The target is Ycf54, with the sequence: MDTPKCLTTYYFILASSDFLLVTEPVEEILRERVQHYRRIKKSTNFWLIRSPKFMESNQLVDLRGKVSKDCSAVVSLDKSFITWLKLRLNNVAVGSFVAPTDDITSPLASNFMV

The starting antibody Fv, numbered sequentially along its heavy chain (HC) and light chain (LC), was: VH: QVQLQESGPGLVKPSETLSLTCTVSGFSIKRAEWHWVRQAPGKGLEWLGVIDPLGDSMYNTPFTSRLTISVDTSKNQFSLKLSSVTAADTAVYYCARQRGSYLDHWGQGTLVTVSS VL: EIVLTQSPDFQSVTPKEKVTITCRASQSVGSRLHWYQQKPDQSPKLLIKHASTLQSGIPSRFSGSGSGTDFTLTINSLEAEDAATYYCQQTSFESITFGQGTKLEIK

The predicted pose of the binder on its target:
Amino acid sequence: MDTPKCLTTYYFILASSDFLLVTEPVEEILRERVQHYRRIKKSTNFWLIRSPKFMESNQLVDLRGKVSKDCSAVVSLDKSFITWLKLRLNNVAVGSFVAPTDDITSPLASNFMV
Amino acid sequence: QVQLQESGPGLVKPSETLSLTCTVSGFSIKRAEWHWVRQAPGKGLEWLGVIDPLGDSMYNTPFTSRLTISVDTSKNQFSLKLSSVTAADTAVYYCARQRGSYLDHWGQGTLVTVSS
Amino acid sequence: EIVLTQSPDFQSVTPKEKVTITCRASQSVGSRLHWYQQKPDQSPKLLIKHASTLQSGIPSRFSGSGSGTDFTLTINSLEAEDAATYYCQQTSFESITFGQGTKLEIK
Repeated sequence: MDTPKCLTTYYFILASSDFLLVTEPVEEILRERVQHYRRIKKSTNFWLIRSPKFMESNQLVDLRGKVSKDCSAVVSLDKSFITWLKLRLNNVAVGSFVAPTDDITSPLASNFMV
Repeated sequence: QVQLQESGPGLVKPSETLSLTCTVSGFSIKRAEWHWVRQAPGKGLEWLGVIDPLGDSMYNTPFTSRLTISVDTSKNQFSLKLSSVTAADTAVYYCARQRGSYLDHWGQGTLVTVSS
Repeated sequence: EIVLTQSPDFQSVTPKEKVTITCRASQSVGSRLHWYQQKPDQSPKLLIKHASTLQSGIPSRFSGSGSGTDFTLTINSLEAEDAATYYCQQTSFESITFGQGTKLEIK
């Protein structure tokens, strides 16, 4: 997903990696959603990103101050999907960013080495 | 202990707007997500929508054009407005608190009848 | 839309007997399936969350099992107070849906 000439708005939920991967294992929700999309022949438009690089952006400085732990995000082009996840999962932060920009060149990039 | 109480007119004329308020006591509305569910006489439960303390909401698909849910954190209340009602909207309306992904506390319900 | 189909729609049961109610989802909902009890003229009450976890304050004669598409609510040794309508609910997708309900009456 590399469209360097088009600006795209990405929506996300964000929480500690422990919350999203262990306490409320969001992967189960995403797996069921992938199966549903396959049944209705819809391409997936969401991604789970551990330690997302976009959090380093000046667009998100206010949100960065509220999350001090290792964090993970679910990112999507679909605002309704992200709103649903927020409403489904207690205590997650939400936001959006525009990419690609000088500030965020790779919207789905991760700092997680493994 | 948390209590939820629905209030509003019990009779609404066709084509008008149904308006209900849920008052939350014993718990801060800022600490959960809040739902409306209805039940037509003799029928099952139908989910209408949800709102969070920041005012973000999501509605059941058939209602997206007619339904508005709003929250007033200063009054510890959230509300429902359903426009262009018909007899099919006659139901008991419940408000409910979300915990995790389930609804652990419900109001007593209020019957709203849509009739000339 | 995810359709939840409960079976049976209605069952007349004798006290102390075991009762089983099923809920089938039109596609997998994982473990995001919850059970509610609604007694006549009352609001629904949460019984089981996440398919098998008993809500605090609910008698241990209630249990739930299943995952994916097939789920079961079991009442071991039915009590008279268990006469009610039971609903399953899924929360895996944007639109929350309920099953059509199963009404239990005491013989």

All structures and binding effects were computed rather than measured.

## Candidate 1

LC R32Y was paired with LC S92G. In CDR-L1, Arg32 formed salt bridges with target Glu24 and Glu28 but lay near the like-charged Arg88. In CDR-L3, Ser92 grazed target Ile29 and Trp84. Predicted binding weakened relative to the start, which remained the running best. No reliable pose emerged to explain why.

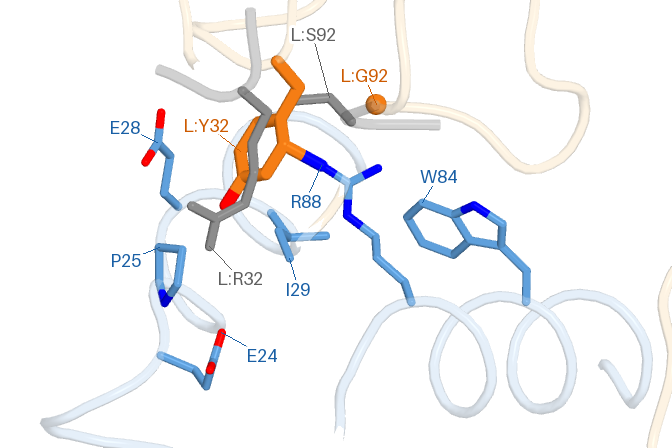
LC R32Y and S92G near target Glu24, Glu28 and Arg88, with old side chains gray, new ones orange and target residues blue. Only one of the repeated predictions is pictured each time, with dashes for its possible hydrogen bonds; the description keeps to bonds found in a majority of the models.

## Candidate 2

The same two residues were mutated, this time as LC R32Y and S92L. The computed verdict was beneficial, and both were kept. LC Tyr32 packed against target Glu28, Ile29 and Arg88, while LC Leu92 met target Ile29 and Glu32 and hydrogen-bonded through its backbone to Arg33. Only position 92 differed from Candidate 1, so leucine outperformed glycine, probably by covering the nonpolar Ile29.

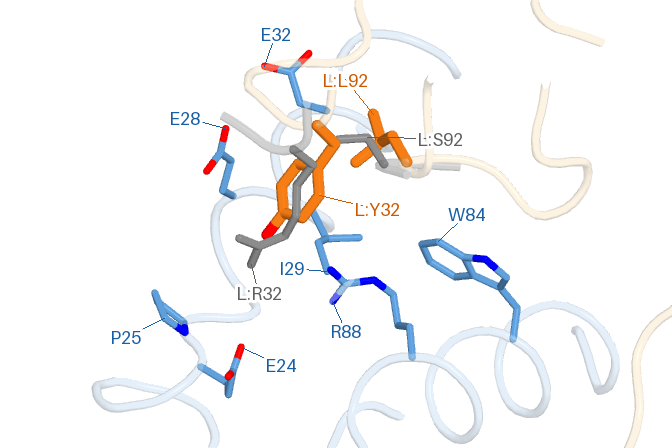
LC R32Y and S92L near target Glu28, Ile29, Glu32 and Arg88.

## Candidate 3

HC Q98Y and G100Y accompanied LC S28Y. In CDR-H3, Gln98 hydrogen-bonded to the backbone of target Leu87, and Gly100 brushed target Arg88. LC Ser28 hydrogen-bonded to target Glu32. In simulations, the variant was predicted to bind far less favorably than the running best and found no dependable pose. Two added rings may have crowded CDR-H3.

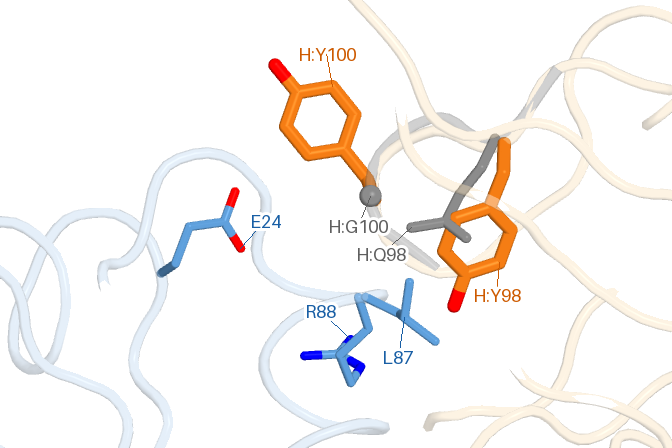
HC Q98Y and G100Y, overlaid on the earlier pose, near target Leu87 and Arg88.

## Candidate 4

LC F93V and E94Y altered CDR-L3. Phe93 lay against target Arg33 and His36, its backbone bonding to Trp84, while LC Glu94 paired with target Arg33 and touched Trp84. Predicted binding weakened greatly. No pose was trustworthy, but losing an aromatic surface and a salt bridge together was a plausible cause.

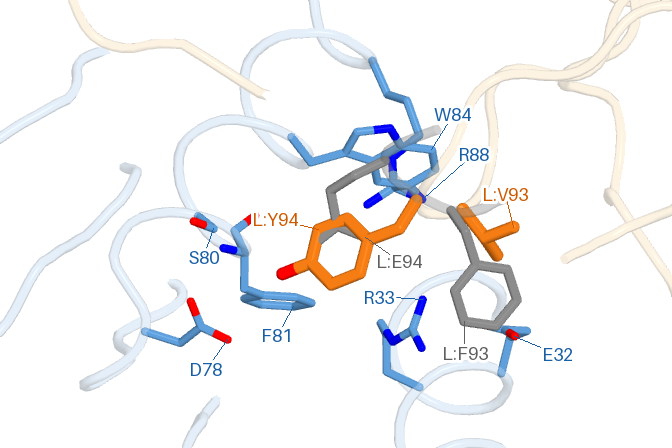
LC F93V and E94Y near target Arg33 and Trp84.

## Candidate 5

HC S57G and S101G joined LC L92I. The serines only skimmed the target, whereas the leucine packed against target Ile29 and Glu32. The modelled verdict was detrimental. LC Ile92 retained target Glu32 but lost Ile29 and the backbone bond to Arg33, suggesting that a branch nearer the backbone fitted poorly, although the glycines may have contributed.

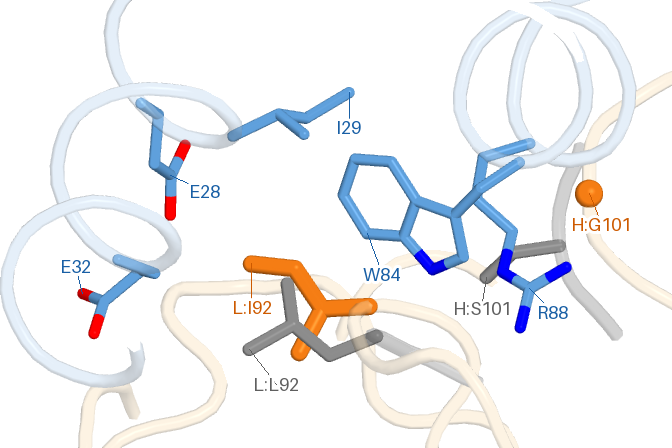
LC L92I and HC S101G near target Ile29, Glu32 and Arg88.

## Candidate 6

HC M58L changed a CDR-H2 residue resting on target Thr83 and Trp84, and LC L92Y replaced the leucine beside target Ile29. The variant was predicted to bind far less favorably, with no clear pose. Tyrosine may have been too bulky, or leucine may have lacked methionine's reach.

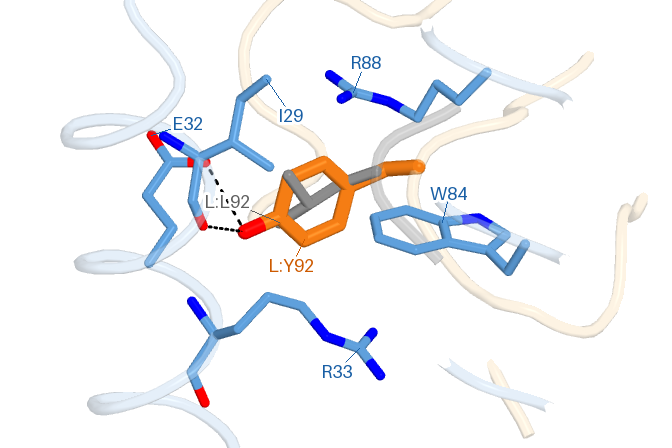
LC L92Y near target Ile29, Glu32 and Trp84.

## Candidate 7

HC G100D placed an acid where glycine had grazed target Arg88, and LC L92G removed the side chain contacting target Ile29 and Glu32. Predicted binding fell sharply. The pose was uncertain, but the result agreed with the earlier preference for leucine over glycine.

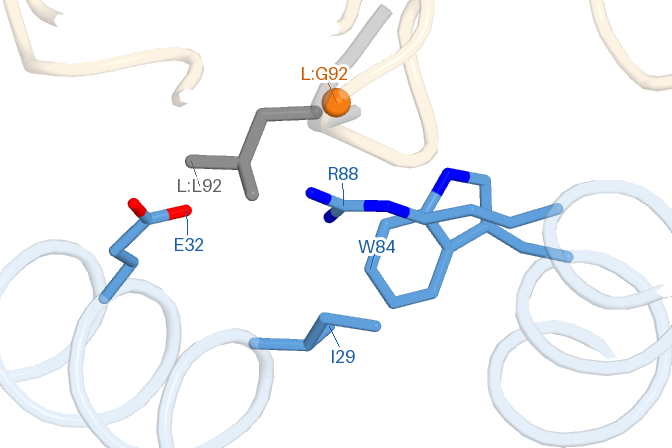
LC L92G near target Ile29 and Glu32.

## Candidate 8

HC E33V and S101D were combined with LC S28Y. Glu33, in CDR-H1, had packed against target Leu87, HC Ser101 had brushed target Arg88, and LC Ser28 had bonded to target Glu32. The computed verdict was beneficial, giving a new running best.

HC Asp101 formed a salt bridge with target Arg88, HC Val33 met target Asn90, and LC Tyr28 reached target Arg39, although LC Phe93 lost its backbone bond. The new charge pair was a likely contributor, but its effect was not isolated.

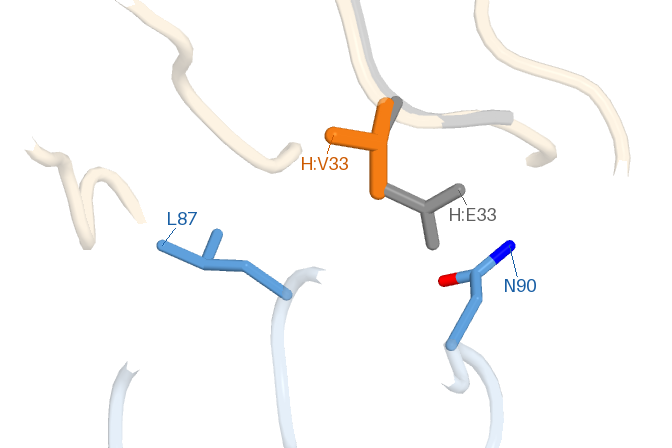
HC E33V near target Leu87 and Asn90.

## Candidate 9

HC I51M and L54V changed CDR-H2 residues that skimmed target Leu87 and Lys86, while LC F93Q removed the ring against target Arg33 and His36. In simulations, the variant was predicted to bind more favorably, and all three were carried forward.

The HC contacts stayed marginal, and LC Gln93 only brushed target Glu32 and Trp84. LC Tyr32 and Leu92 traded some earlier packing for target Pro25, and LC Tyr28 bonded to target Glu28. This rearrangement may have compensated for the missing ring.

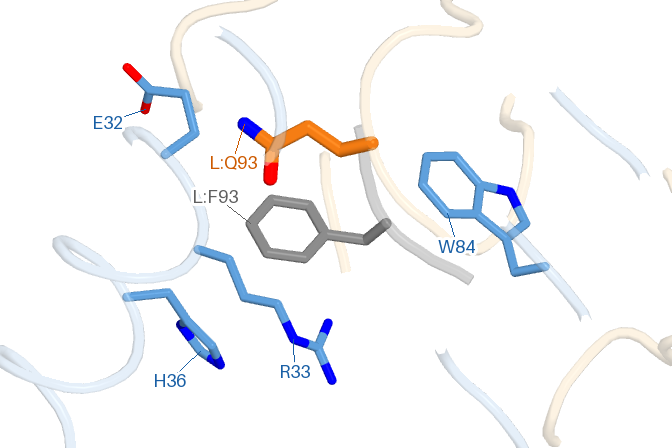
LC F93Q near target Arg33, His36 and Trp84.

## Candidate 10

HC V54L and S57T, both at lightly contacting positions, came with LC Y28N, which replaced a tyrosine bonded to target Glu28 and resting on Glu32. Predicted binding was much weaker than for the running best. Loss of the tyrosine's contacts may have mattered, but no firm pose supported an explanation.

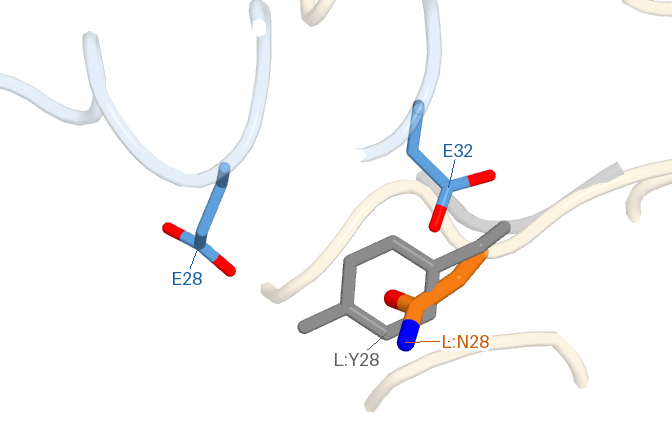
LC Y28N, overlaid on the earlier pose, near target Glu28 and Glu32.

## Candidate 11

HC D101E lengthened the acid paired with target Arg88. Alongside it, LC Y28H replaced the tyrosine on target Glu28 and Glu32, and LC G30R a glycine grazing Glu28. The computed verdict was strongly detrimental.

HC Glu101 kept the salt bridge but approached target Glu24, so the extra methylene may have introduced repulsion. LC His28 also lacked the hydrogen bond to target Glu28, against which LC Arg30 now packed.

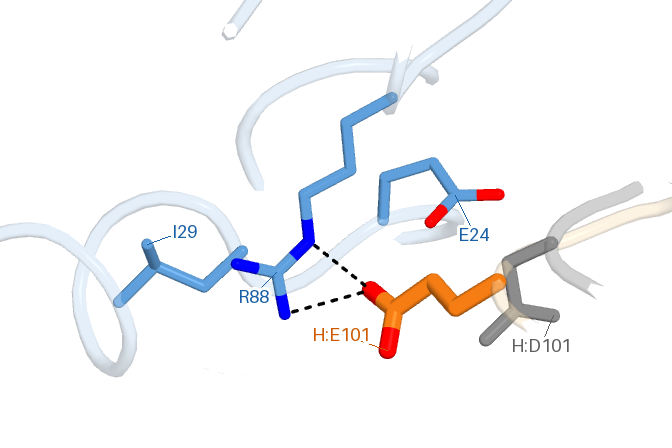
HC D101E near target Glu24 and Arg88.

## Candidate 12

HC D101G was tested with LC T91V and L92V. The aspartate and the threonine's backbone both engaged target Arg88, and the leucine covered target Pro25 and Ile29. The variant was predicted to bind far less favorably and could not be placed reliably. Removing the charge pair and shortening the leucine were both plausible costs.

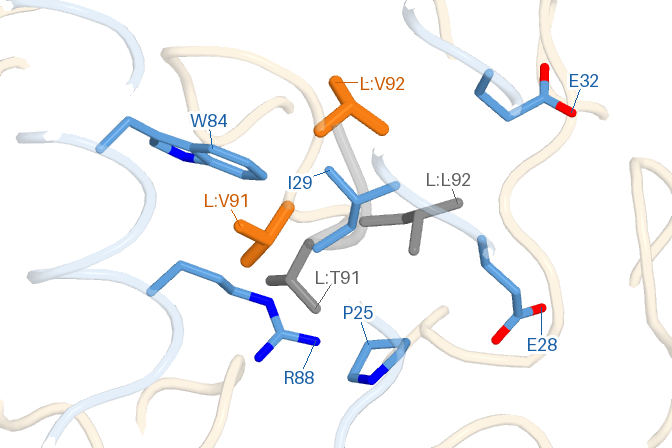
LC T91V and L92V, overlaid on the earlier pose, near target Pro25, Ile29 and Arg88.

## Candidate 13

HC M58D and D101K accompanied LC E94D. The methionine and glutamate had rested on target Trp84, the glutamate also pairing with target Arg33, while the aspartate paired with target Arg88. Predicted binding weakened.

The pose shifted: HC Asp58 made no lasting contact, HC Lys101 lay against target Ile29 and Arg88, and LC Asp94 and HC Asp52 paired with Arg88. HC Asp52 and Asp56 lost their bridges to target Lys86, so satisfying Arg88 this way apparently came at a cost elsewhere.

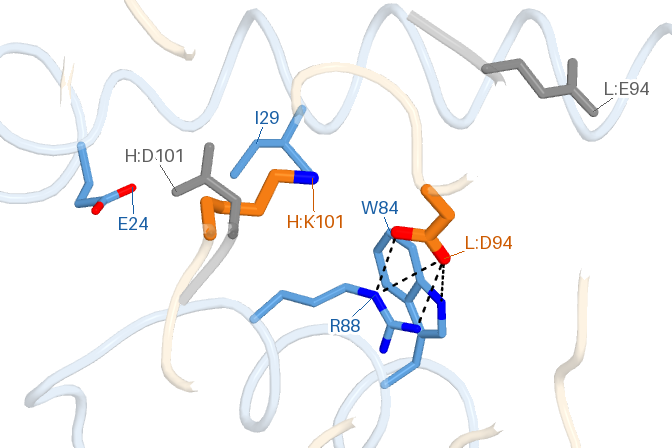
LC E94D and HC D101K near target Trp84 and Arg88, with the old binder overlaid on the new pose.

## Candidate 14

HC R99E reversed a CDR-H3 charge that had no stable target contact. LC Y28S and Q93F restored starting residues where tyrosine had engaged target Glu28 and Glu32 and glutamine had made little contact. The modelled verdict was beneficial, and this became the running best.

LC Ser28 again bonded to target Glu32, LC Phe93 again covered target Arg33 and His36, and HC Gln98 gained a bond to the backbone of target Arg88. HC Glu99 still lacked a steady partner, so any contribution from it was presumably indirect.

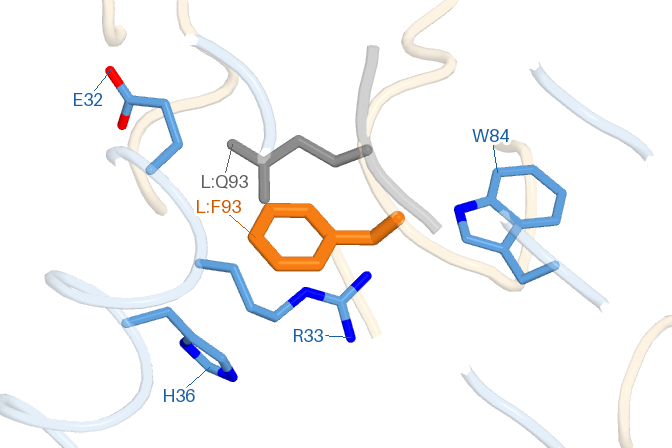
LC Q93F near target Arg33 and His36.

## Candidate 15

HC D52E and M58F were combined with LC E94L. The two acids had formed salt bridges with target Lys86 and Arg33, respectively, and the methionine had covered target Thr83 and Trp84. In simulations, predicted binding was far less favorable, with no credible pose. Disturbing two charge pairs while adding a rigid ring may have been too much.

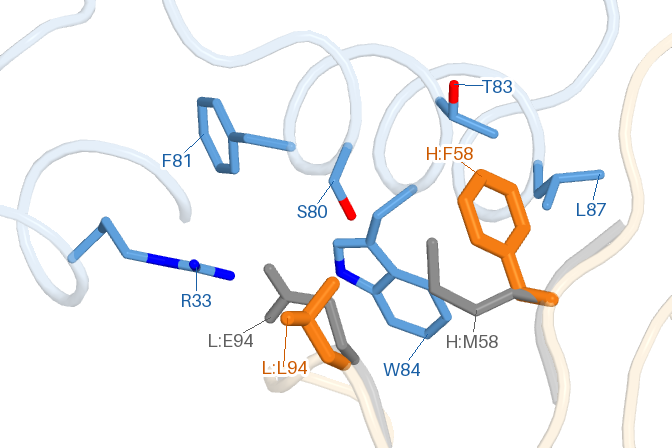
LC E94L and HC M58F, overlaid on the earlier pose, near target Arg33, Thr83 and Trp84.

## Candidate 16

HC D101Y replaced the partner of target Arg88, and LC F93H changed the ring on target Arg33 and His36. Predicted binding weakened markedly. HC Tyr101 packed against target Ile29, Arg88 and Leu89, while LC His93 retained only target His36. The added packing apparently could not offset the loss of the salt bridge and other contacts.

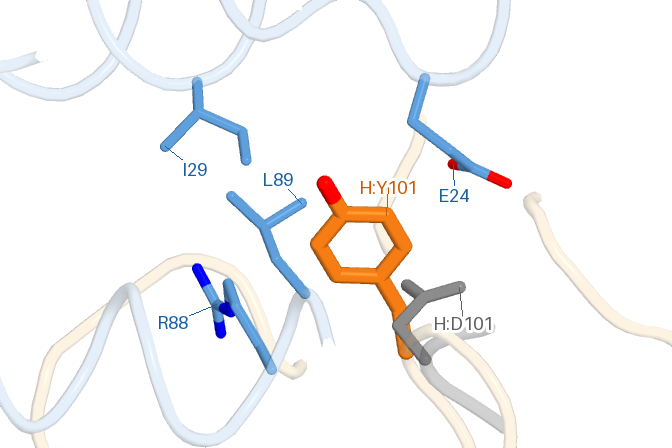
HC D101Y near target Ile29, Arg88 and Leu89.

## Candidate 17

HC A32D and V54R altered residues grazing target Asn90 and Lys86, and LC T91Q one whose backbone bonded to target Arg88. The computed verdict was detrimental. HC Asp32 stayed peripheral, LC Gln91 kept the backbone bond, and HC Arg54 bonded to target Asn90 and Asn91. However, LC Ser31 lost its bonds to target Glu28 and HC Asp52 its packing against target Leu87, which may have outweighed the gains.

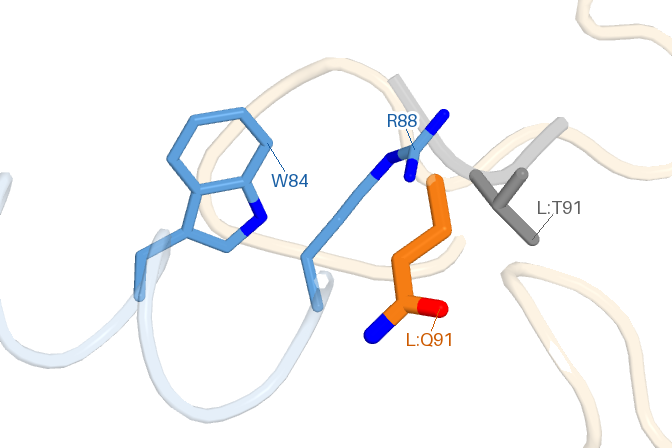
LC T91Q near target Trp84 and Arg88.

## What the predictions favored

Candidate 14 was the overall best, with predicted binding far better than the start. It carried HC E33V, I51M, L54V, R99E and S101D, together with LC R32Y and S92L.

Its sequence was: VH: QVQLQESGPGLVKPSETLSLTCTVSGFSIKRAVWHWVRQAPGKGLEWLGVMDPVGDSMYNTPFTSRLTISVDTSKNQFSLKLSSVTAADTAVYYCARQEGDYLDHWGQGTLVTVSS VL: EIVLTQSPDFQSVTPKEKVTITCRASQSVGSYLHWYQQKPDQSPKLLIKHASTLQSGIPSRFSGSGSGTDFTLTINSLEAEDAATYYCQQTLFESITFGQGTKLEIK

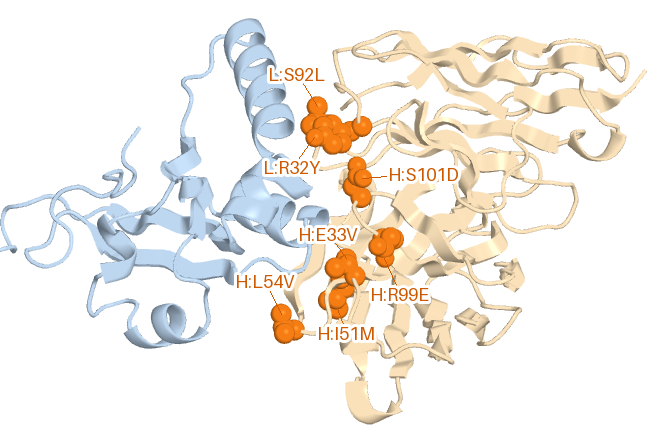
The final complex, with the target pale blue, the binder pale orange and side chains differing from the start as orange spheres.

The predictions favored acids facing the target's basic residues: HC Asp101 for Arg88, HC Asp52 and Asp56 for Lys86, and LC Glu94 for Arg33. They also favored well-fitted packing, with LC Tyr32 and Leu92 on target Ile29 and HC Met58 on target Thr83 and Trp84. LC Phe93 covered target Arg33 and His36, though glutamine was tolerated in one combination. Polar groups at HC Gln98 and LC Gln27, Ser28 and Ser31 supplied hydrogen bonds.

The changes to avoid, judged from combined mutations, were lengthening, neutralizing or reversing HC Asp101, giving LC Leu92 a smaller, β-branched or aromatic replacement, substituting HC Met58 or LC Glu94, and adding bulky rings to CDR-H3.